# An antibody Fv against a mussel ankyrin repeat protein

The target was an ankyrin repeat domain-containing protein from Mytilus galloprovincialis, possibly a single domain of it.

Target sequence: MSFITELKLKMISSRKKLVLRKYQAQDEKTFNRNSIDYDIFLQLMKAINVCNFELAKLLLTSDIVNAQDASGATPIIAACRNCPRDKENEGIVFVDFLINKGAFLDLYDNNKKTAYDFAENNGLHNIKTHIALASNYQAVQQCF

Starting Fv, numbered sequentially along each chain: VH: QVQLQESGPGLVAPSQSLSITCTVSGFSRTIYFDNWVRQPPGKGLEWLGMILRSGSTNYNSALKSRLSISKDNSKSQVFLKMNSLHTDDTARYYCARFGLISGSYWGQGTTVTVSS VL: DIVLTQSPASLSASVGETVTITCRASGNVNNFLAWYQQKQGKSPQLLVYYASYLEDGVPSRFSGSGSGTQYSLKINSLQPDDFGSYYCQHRSDLSVTFGGGTKLEIK

Predicted complex (target, then binder):
């Protein structure tokens, strides 16, 4: 097995672990040492869902920046999904923070929506433009 | 821990060309673009232009006809060339790396004097 | 092209005072505005980005505010280390503009 996917395996494993932890949290049989990481992610997503981006910044770690909840949402997807237009200024700063911490821009939720799709659908034009610029820069980096 | 360092000629005669090298070191995982900024003695900051990692550039429109910015990614270097120098081009020249919203890293600058 | 007009061009104040520097943009910059401090002989240092967010390590006595075309930098309880020059900066579509600067001198 190639370890090219060290990060990809960690991502896939994190997705699977979070889905399993959700179902196992309802059952509560496997909430041992991993419950701390799941609890932090749950608090992070709650903070994002109510647009408490300052708390979300404090809760964020590299292990959970690309984790997905039961709906398939990552932190950046949740930020774009839940940010109202009148908080777009706070939202763009938080989105930029996530990008600088390594947020993937191409992950889908369970309805095949990206962070860009949510920003577009919600009329978050500055966030949408920022994500597009970041994506174009990342694509150019890959061509090096 | 990104560090930038400029290296330039010091003294240049009018009508000649200026060439300055910026060497970038340290880790960078964020998205940035590299910029040249100058500051004449006792005066403010003037943006000259920028370059992306791809090599795409954009310039201060007032100076565009005299400027060329290029890079060598394998050596982590960014280059400024300015043609047809005037004594008004006497300044401290900085290279700077800016992020899209946050992020600002500056070299210490190098002084270029344009004089006969 | 966006033009940034800073005022005042120079300012004298005593330690412990509160000062405010303003930056007016020729068009809406949508909070893409930063503030820098430059001490004599040194390169500029970022203080504030996106109008009101402090760079890490910047004392909380600094604050930025504003929206649209009008922005301000406020320094509460001025310290001796705060004197120098201050610049606003706008970044958009990979283009950069600086304000003319404000020189802050301690009485």

All structures and binding effects here were computed, and confirming them would take experiments.

## CDR-H3 and the flanks of the interface

Step 1 combined heavy-chain I101V + light-chain F32Y. The isoleucine, in CDR-H3, lay against target I92, D96 and H130, while the CDR-L1 phenylalanine only grazed target I92. Predicted affinity decreased, and the starting design remained the incumbent, the best design so far.

The valine no longer reached target I92, the tyrosine hydrogen-bonded to target H130, and the pose shifted. The heavy chain gained contacts with target I99, Y137 and Q141, but light-chain Y50 lost its hydrogen bond to target N89. This step alone could not assign the loss to either substitution.

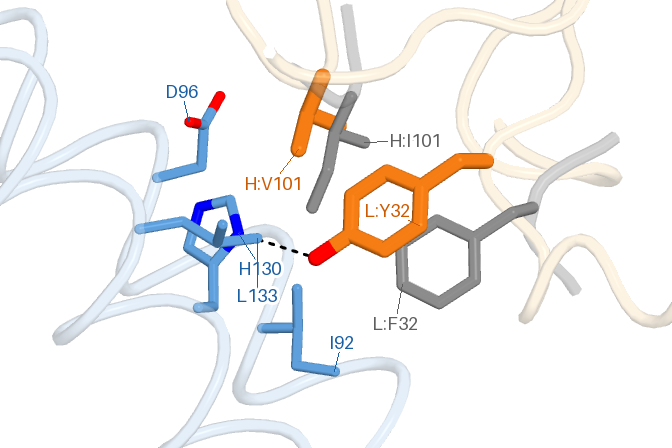
Heavy-chain I101V + light-chain F32Y near target I92, D96, H130 and L133, with old side chains gray, new ones orange and target residues blue. In every panel, a dashed line is a polar contact in that particular model; the description keeps to bonds found in a majority of the models.

Step 2 tried light-chain Y49H, at a framework tyrosine that brushed target K57 and V93. The result was a decrease in predicted affinity. Histidine kept only the faint contact with target V93. Its smaller, more polar ring may have been a poorer neighbor for that hydrophobic side chain.

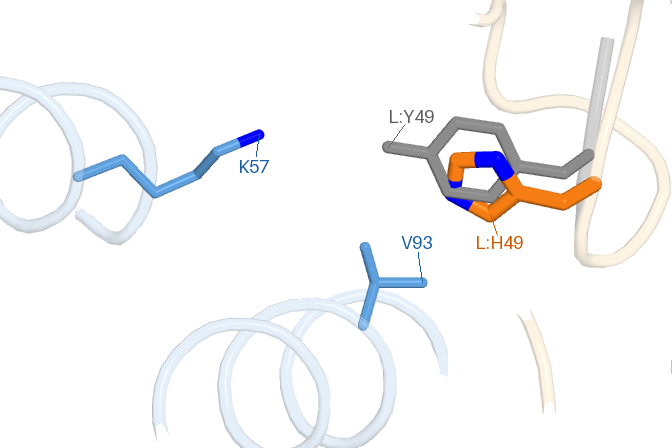
Light-chain Y49H beside target K57 and V93.

In step 3, heavy-chain S54M replaced a CDR-H2 serine that lay just within reach of target V140 and F144. Predicted affinity was essentially unchanged, so the incumbent stayed. Methionine settled against both residues, a chemically sensible match. Burying more hydrophobic surface there may simply have been offset by the cost of ordering a long, flexible side chain.

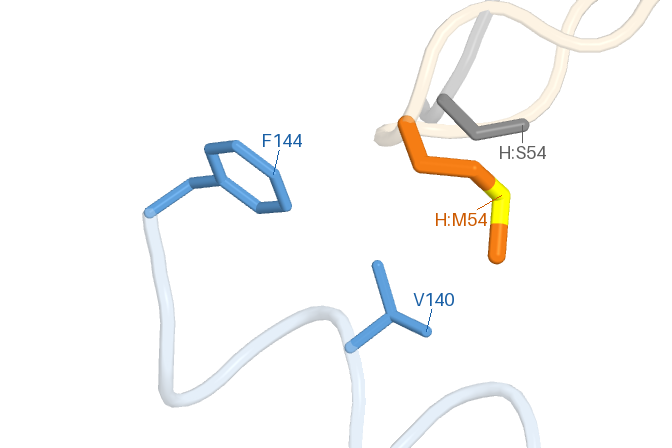
Heavy-chain S54M beside target V140 and F144.

## The patch around target I92

Step 4 was light-chain Y50T. This CDR-L2 tyrosine covered target N89, I92 and V93 and hydrogen-bonded to N89. Predicted affinity decreased sharply. The variant could not be placed reliably on the target, so its contacts were unknown. Threonine retains a hydroxyl, but it probably lacked the reach and broad face needed to cover this patch.

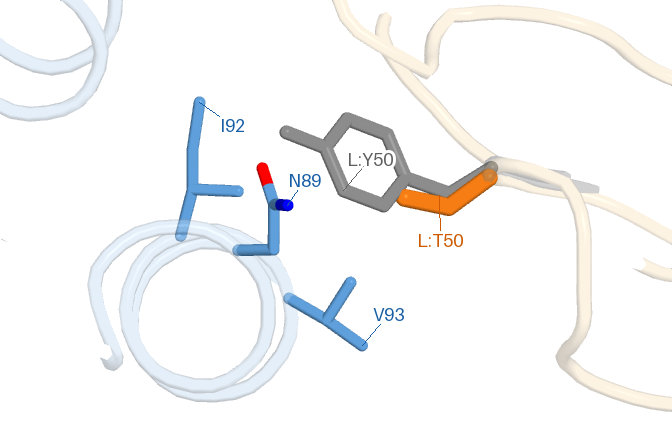
Light-chain Y50T overlaid on the earlier design's pose, with target N89, I92 and V93.

Step 5 took heavy-chain I101V by itself, shortening the side chain that met target I92, D96 and H130. The incumbent held, as predicted affinity decreased. Valine retained only target D96, suggesting that the extra carbon of isoleucine was needed to span the space between target I92 and H130. This substitution could have accounted for the decrease in step 1, leaving the effect of light-chain F32Y unresolved.

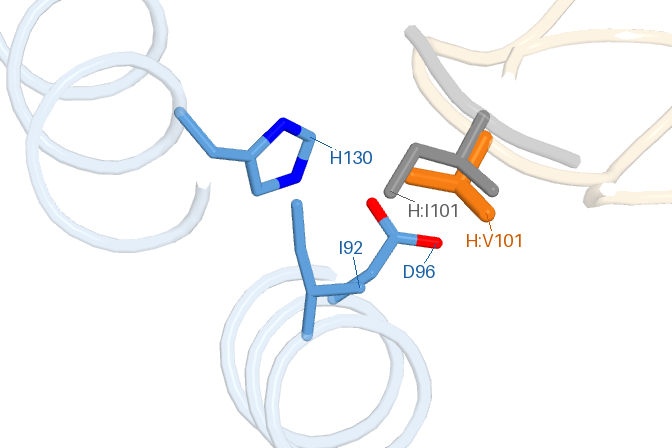
Heavy-chain I101V among target I92, D96 and H130.

Step 6 paired heavy-chain I31Y + light-chain Y50T. The CDR-H1 isoleucine rested on target A134 and Y137, and the light-chain tyrosine on target N89, I92 and V93. A large decrease in predicted affinity followed, and no dependable binding geometry emerged. Because light-chain Y50T had done the same alone, the result said little about tyrosine at heavy-chain position 31.

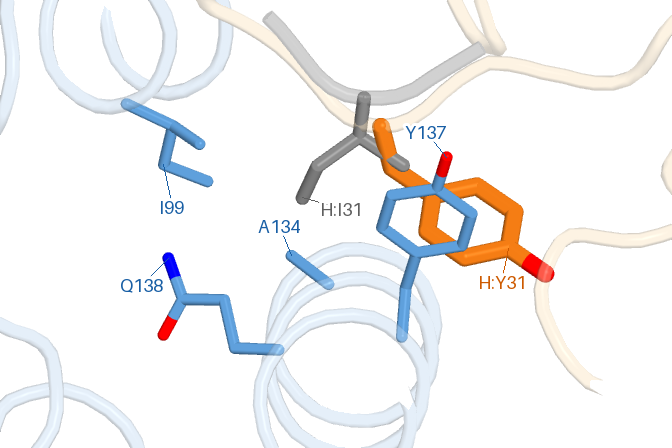
Heavy-chain I31Y overlaid on the earlier design's pose, with target I99, A134, Y137 and Q138.

Step 7 introduced light-chain Y50N, exchanging the ring over target N89, I92 and V93 for a small amide. Predicted affinity decreased steeply, and the model of the complex was again too uncertain to read. Asparagine and threonine can both form hydrogen bonds, yet neither stood in for tyrosine. The likely common deficit was the aromatic surface over target I92 and V93.

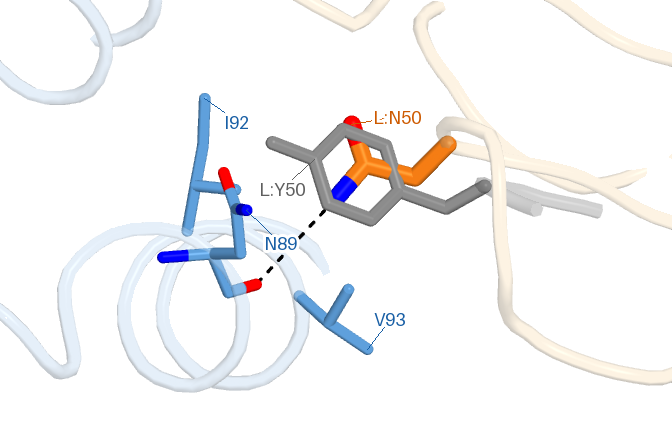
Light-chain Y50N near target N89, I92 and V93.

## CDR-H2 and CDR-L2

Step 8 made two CDR-H2 substitutions, heavy-chain L52P + R53Q. The leucine had no consistent contact with the target, and the arginine lay along target Y137 and Q141. Predicted affinity increased, and the pair was carried forward in a new incumbent.

The proline also made no consistent contact, and the glutamine kept only target Y137. Elsewhere, heavy-chain T30 reached target I99 and heavy-chain I101 reached target V93, while heavy-chain I31 left target A134. Proline may have stiffened the loop, or removing the long, charged arginine may have let the Fv seat better. Neither substitution was tested alone, so the credit belonged to the pair.

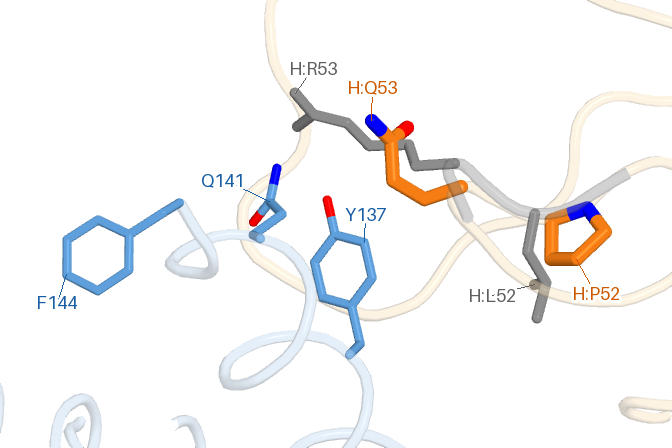
Heavy-chain L52P + R53Q near target Y137, Q141 and F144.

In step 9, light-chain Y53F removed the hydroxyl from a CDR-L2 tyrosine that leaned on target V93. This brought an increase in predicted affinity, and the variant became the incumbent.

Phenylalanine contacted target E90 as well as V93, and heavy-chain F33 and P52 both came against target Y137. Shedding a hydroxyl that had no evident partner may have let the ring sit closer at a lower desolvation cost. Light-chain Y50 lost its hydrogen bond to target N89 despite the gain, further suggesting that its ring mattered more than that bond.

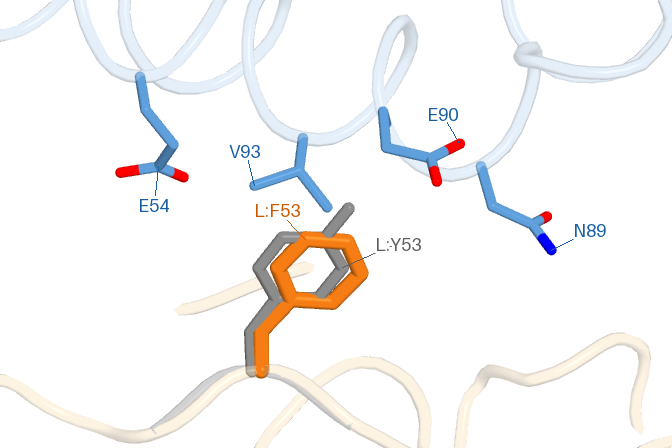
Light-chain Y53F with target E54, N89, E90 and V93.

## CDR-H1 and CDR-H3

Step 10 tested heavy-chain R29P. This CDR-H1 arginine lay against target N100 and made a backbone hydrogen bond with target Q138. Predicted affinity hardly moved, and the substitution was not kept.

Proline only skimmed target N100. Heavy-chain T30 lost its hydrogen bond to target D96 and its contact with target I99, and heavy-chain I101 left target V93, while heavy-chain L100 gained target L133. The arginine appeared dispensable, although the contacts did not explain why these losses cost so little.

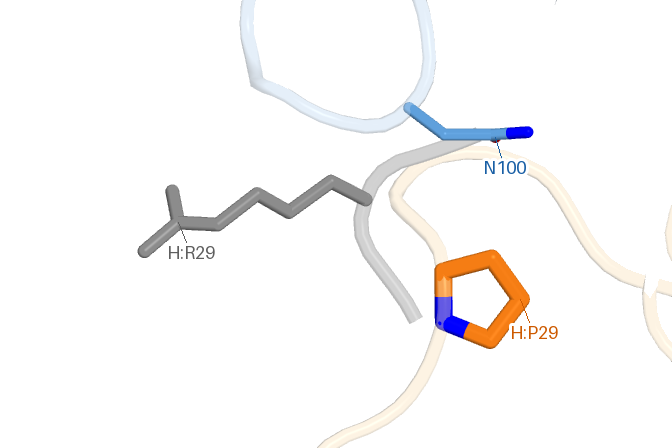
Heavy-chain R29P beside target N100, with the old binder overlaid on the new pose.

Step 11 joined heavy-chain R29D + light-chain F53L. The arginine engaged target N100 and Q138, and the phenylalanine target E90 and V93. There was a large decrease in predicted affinity, with no trustworthy placement of the Fv. Aspartate could have brought an unfavorable negative charge to the helix bearing target D96, or leucine could have covered target V93 less well than a flat ring. The two possibilities could not be separated.

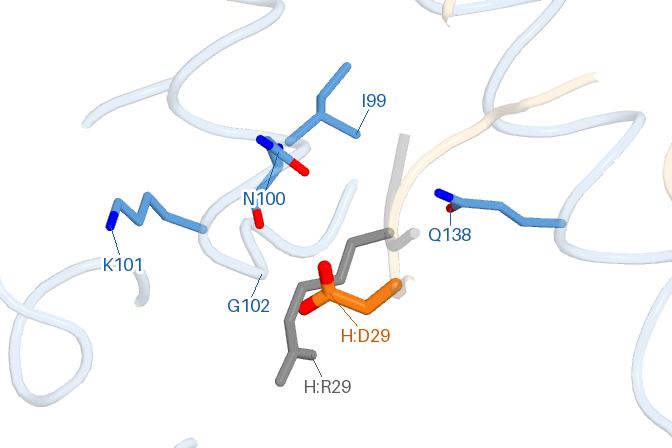
Heavy-chain R29D overlaid on the earlier design's pose, with target I99, N100, K101, G102 and Q138.

Step 12 was heavy-chain I101R, at the CDR-H3 residue now nestled among target I92, V93, D96 and H130. Predicted affinity decreased greatly, and the complex could not be modelled with confidence. Although target D96 offered a possible salt bridge, arginine was probably too long and polar for this partly hydrophobic site. Together with the valine result, this pointed to a close fit for isoleucine.

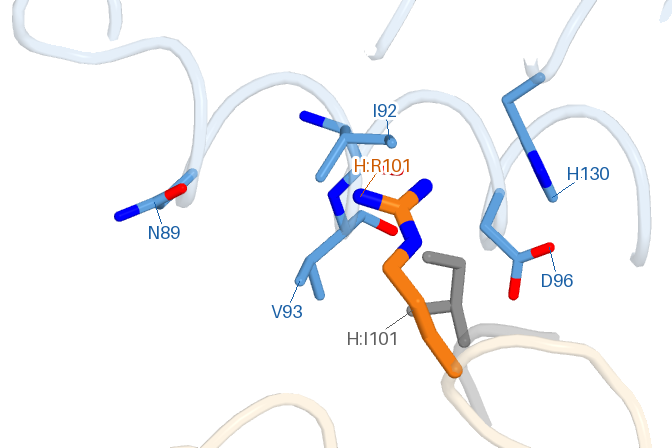
Heavy-chain I101R overlaid on the earlier design's pose, with target N89, I92, V93, D96 and H130.

Step 13 made heavy-chain R29F, putting a ring in place of the arginine that met target N100 and Q138. The incumbent was retained, with predicted affinity about level.

Phenylalanine made only glancing contact with target N100 and Q141. Heavy-chain I31 regained target A134, but heavy-chain T30, S54 and I101 lost their respective links to target D96, V140 and V93. With both proline and phenylalanine tolerated, this side chain seemed to contribute little.

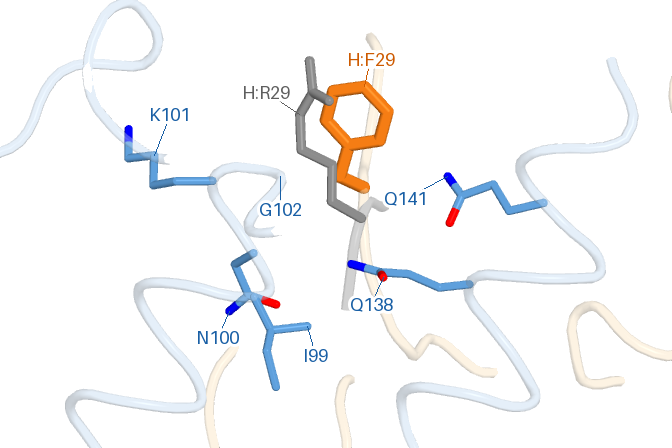
Heavy-chain R29F near target I99, N100, K101, G102, Q138 and Q141.

In step 14, heavy-chain I31F enlarged a CDR-H1 residue that by then rested on target L133 and Y137. Predicted affinity increased, making this variant the incumbent.

The ring contacted target H130, L133, A134 and Y137, and the residue formed a backbone hydrogen bond with target N100. Neighboring heavy-chain T30 traded its bond to target D96 and its packing against target I99 for hydrogen bonds to the I99 backbone and target Q138. Phenylalanine probably filled a largely hydrophobic hollow that isoleucine had only partly occupied, seating the loop where its polar groups found partners.

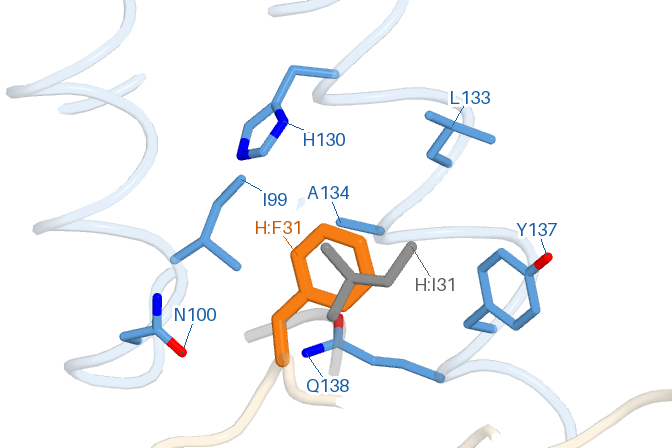
Heavy-chain I31F among target I99, N100, H130, L133, A134, Y137 and Q138.

## The margins of the interface

Step 15 tried heavy-chain S54G, removing a CDR-H2 side chain that lightly touched target N136, Y137 and V140. Predicted affinity decreased, so serine stayed. Glycine still grazed target Y137 and V140, and so small a change in contacts hardly explained the result. Since methionine had been tolerated in an earlier background, the cost may have come from glycine making the loop more flexible.

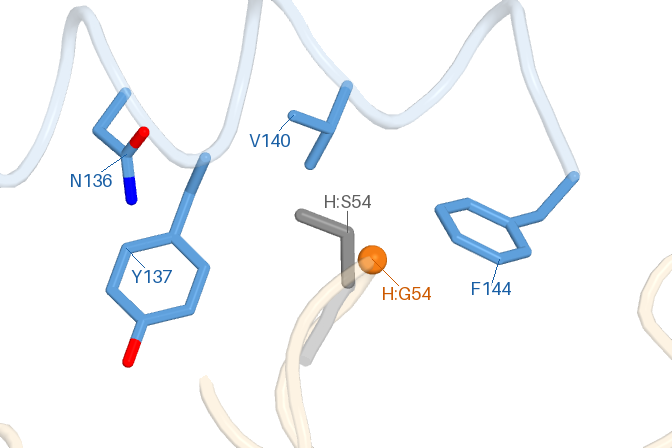
Heavy-chain S54G near target N136, Y137, V140 and F144.

Step 16 applied light-chain Y49H to the current incumbent, in which the framework tyrosine sat firmly against target V93. As in step 2, predicted affinity decreased, and the substitution was dropped.

Histidine maintained the contact with target V93. Light-chain D56 gained a salt bridge with target K57, while heavy-chain T30 lost a hydrogen bond to target Q138. The contacts gave no clear cause, but both results were consistent with the larger, less polar ring suiting target V93 better.

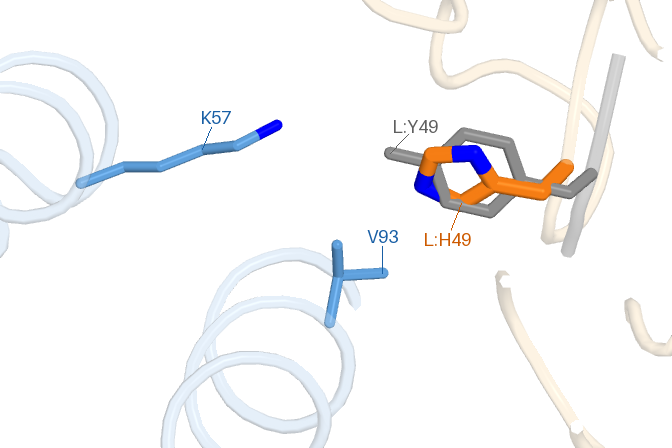
Light-chain Y49H next to target K57 and V93.

## What the target wants from a binder

The best design was the incumbent from step 14, carrying heavy-chain I31F + L52P + R53Q and light-chain Y53F. Its interface was modelled with confidence, and its predicted affinity showed a large increase over the start.

Final Fv: VH: QVQLQESGPGLVAPSQSLSITCTVSGFSRTFYFDNWVRQPPGKGLEWLGMIPQSGSTNYNSALKSRLSISKDNSKSQVFLKMNSLHTDDTARYYCARFGLISGSYWGQGTTVTVSS VL: DIVLTQSPASLSASVGETVTITCRASGNVNNFLAWYQQKQGKSPQLLVYYASFLEDGVPSRFSGSGSGTQYSLKINSLQPDDFGSYYCQHRSDLSVTFGGGTKLEIK

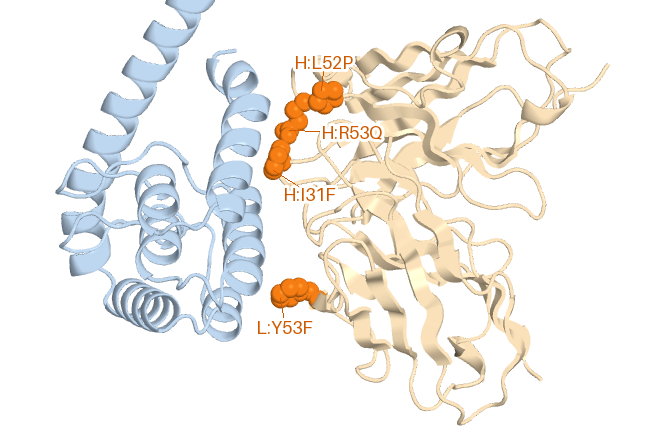
The whole final complex, with the target pale blue, the binder pale orange and the side chains that differ from the start as orange spheres.

The predictions favored well-fitted hydrophobic side chains on two neighboring helical surfaces. Over target N89, E90, I92 and V93, they favored light-chain aromatics: tyrosine at 49, tyrosine at 50 and phenylalanine at 53. Heavy-chain position 101 was best as isoleucine, bridging from this patch to target D96 and H130. Across target H130, L133, A134 and Y137, they favored phenylalanine at heavy-chain 31, and heavy-chain P52 and Q53 were favored as a pair.

Heavy-chain F33 and L100 and light-chain D93 also met this second surface, while heavy-chain T30 and S102 supplied hydrogen bonds nearby, though none of these was varied. Heavy-chain 29 and 54 offered little predicted gain from hydrophobic replacements.

The predictions argued most strongly against small polar residues at light-chain 50, arginine at heavy-chain 101, and the combination of heavy-chain R29D + light-chain F53L. They also disfavored valine at heavy-chain 101, glycine at heavy-chain 54 and histidine at light-chain 49.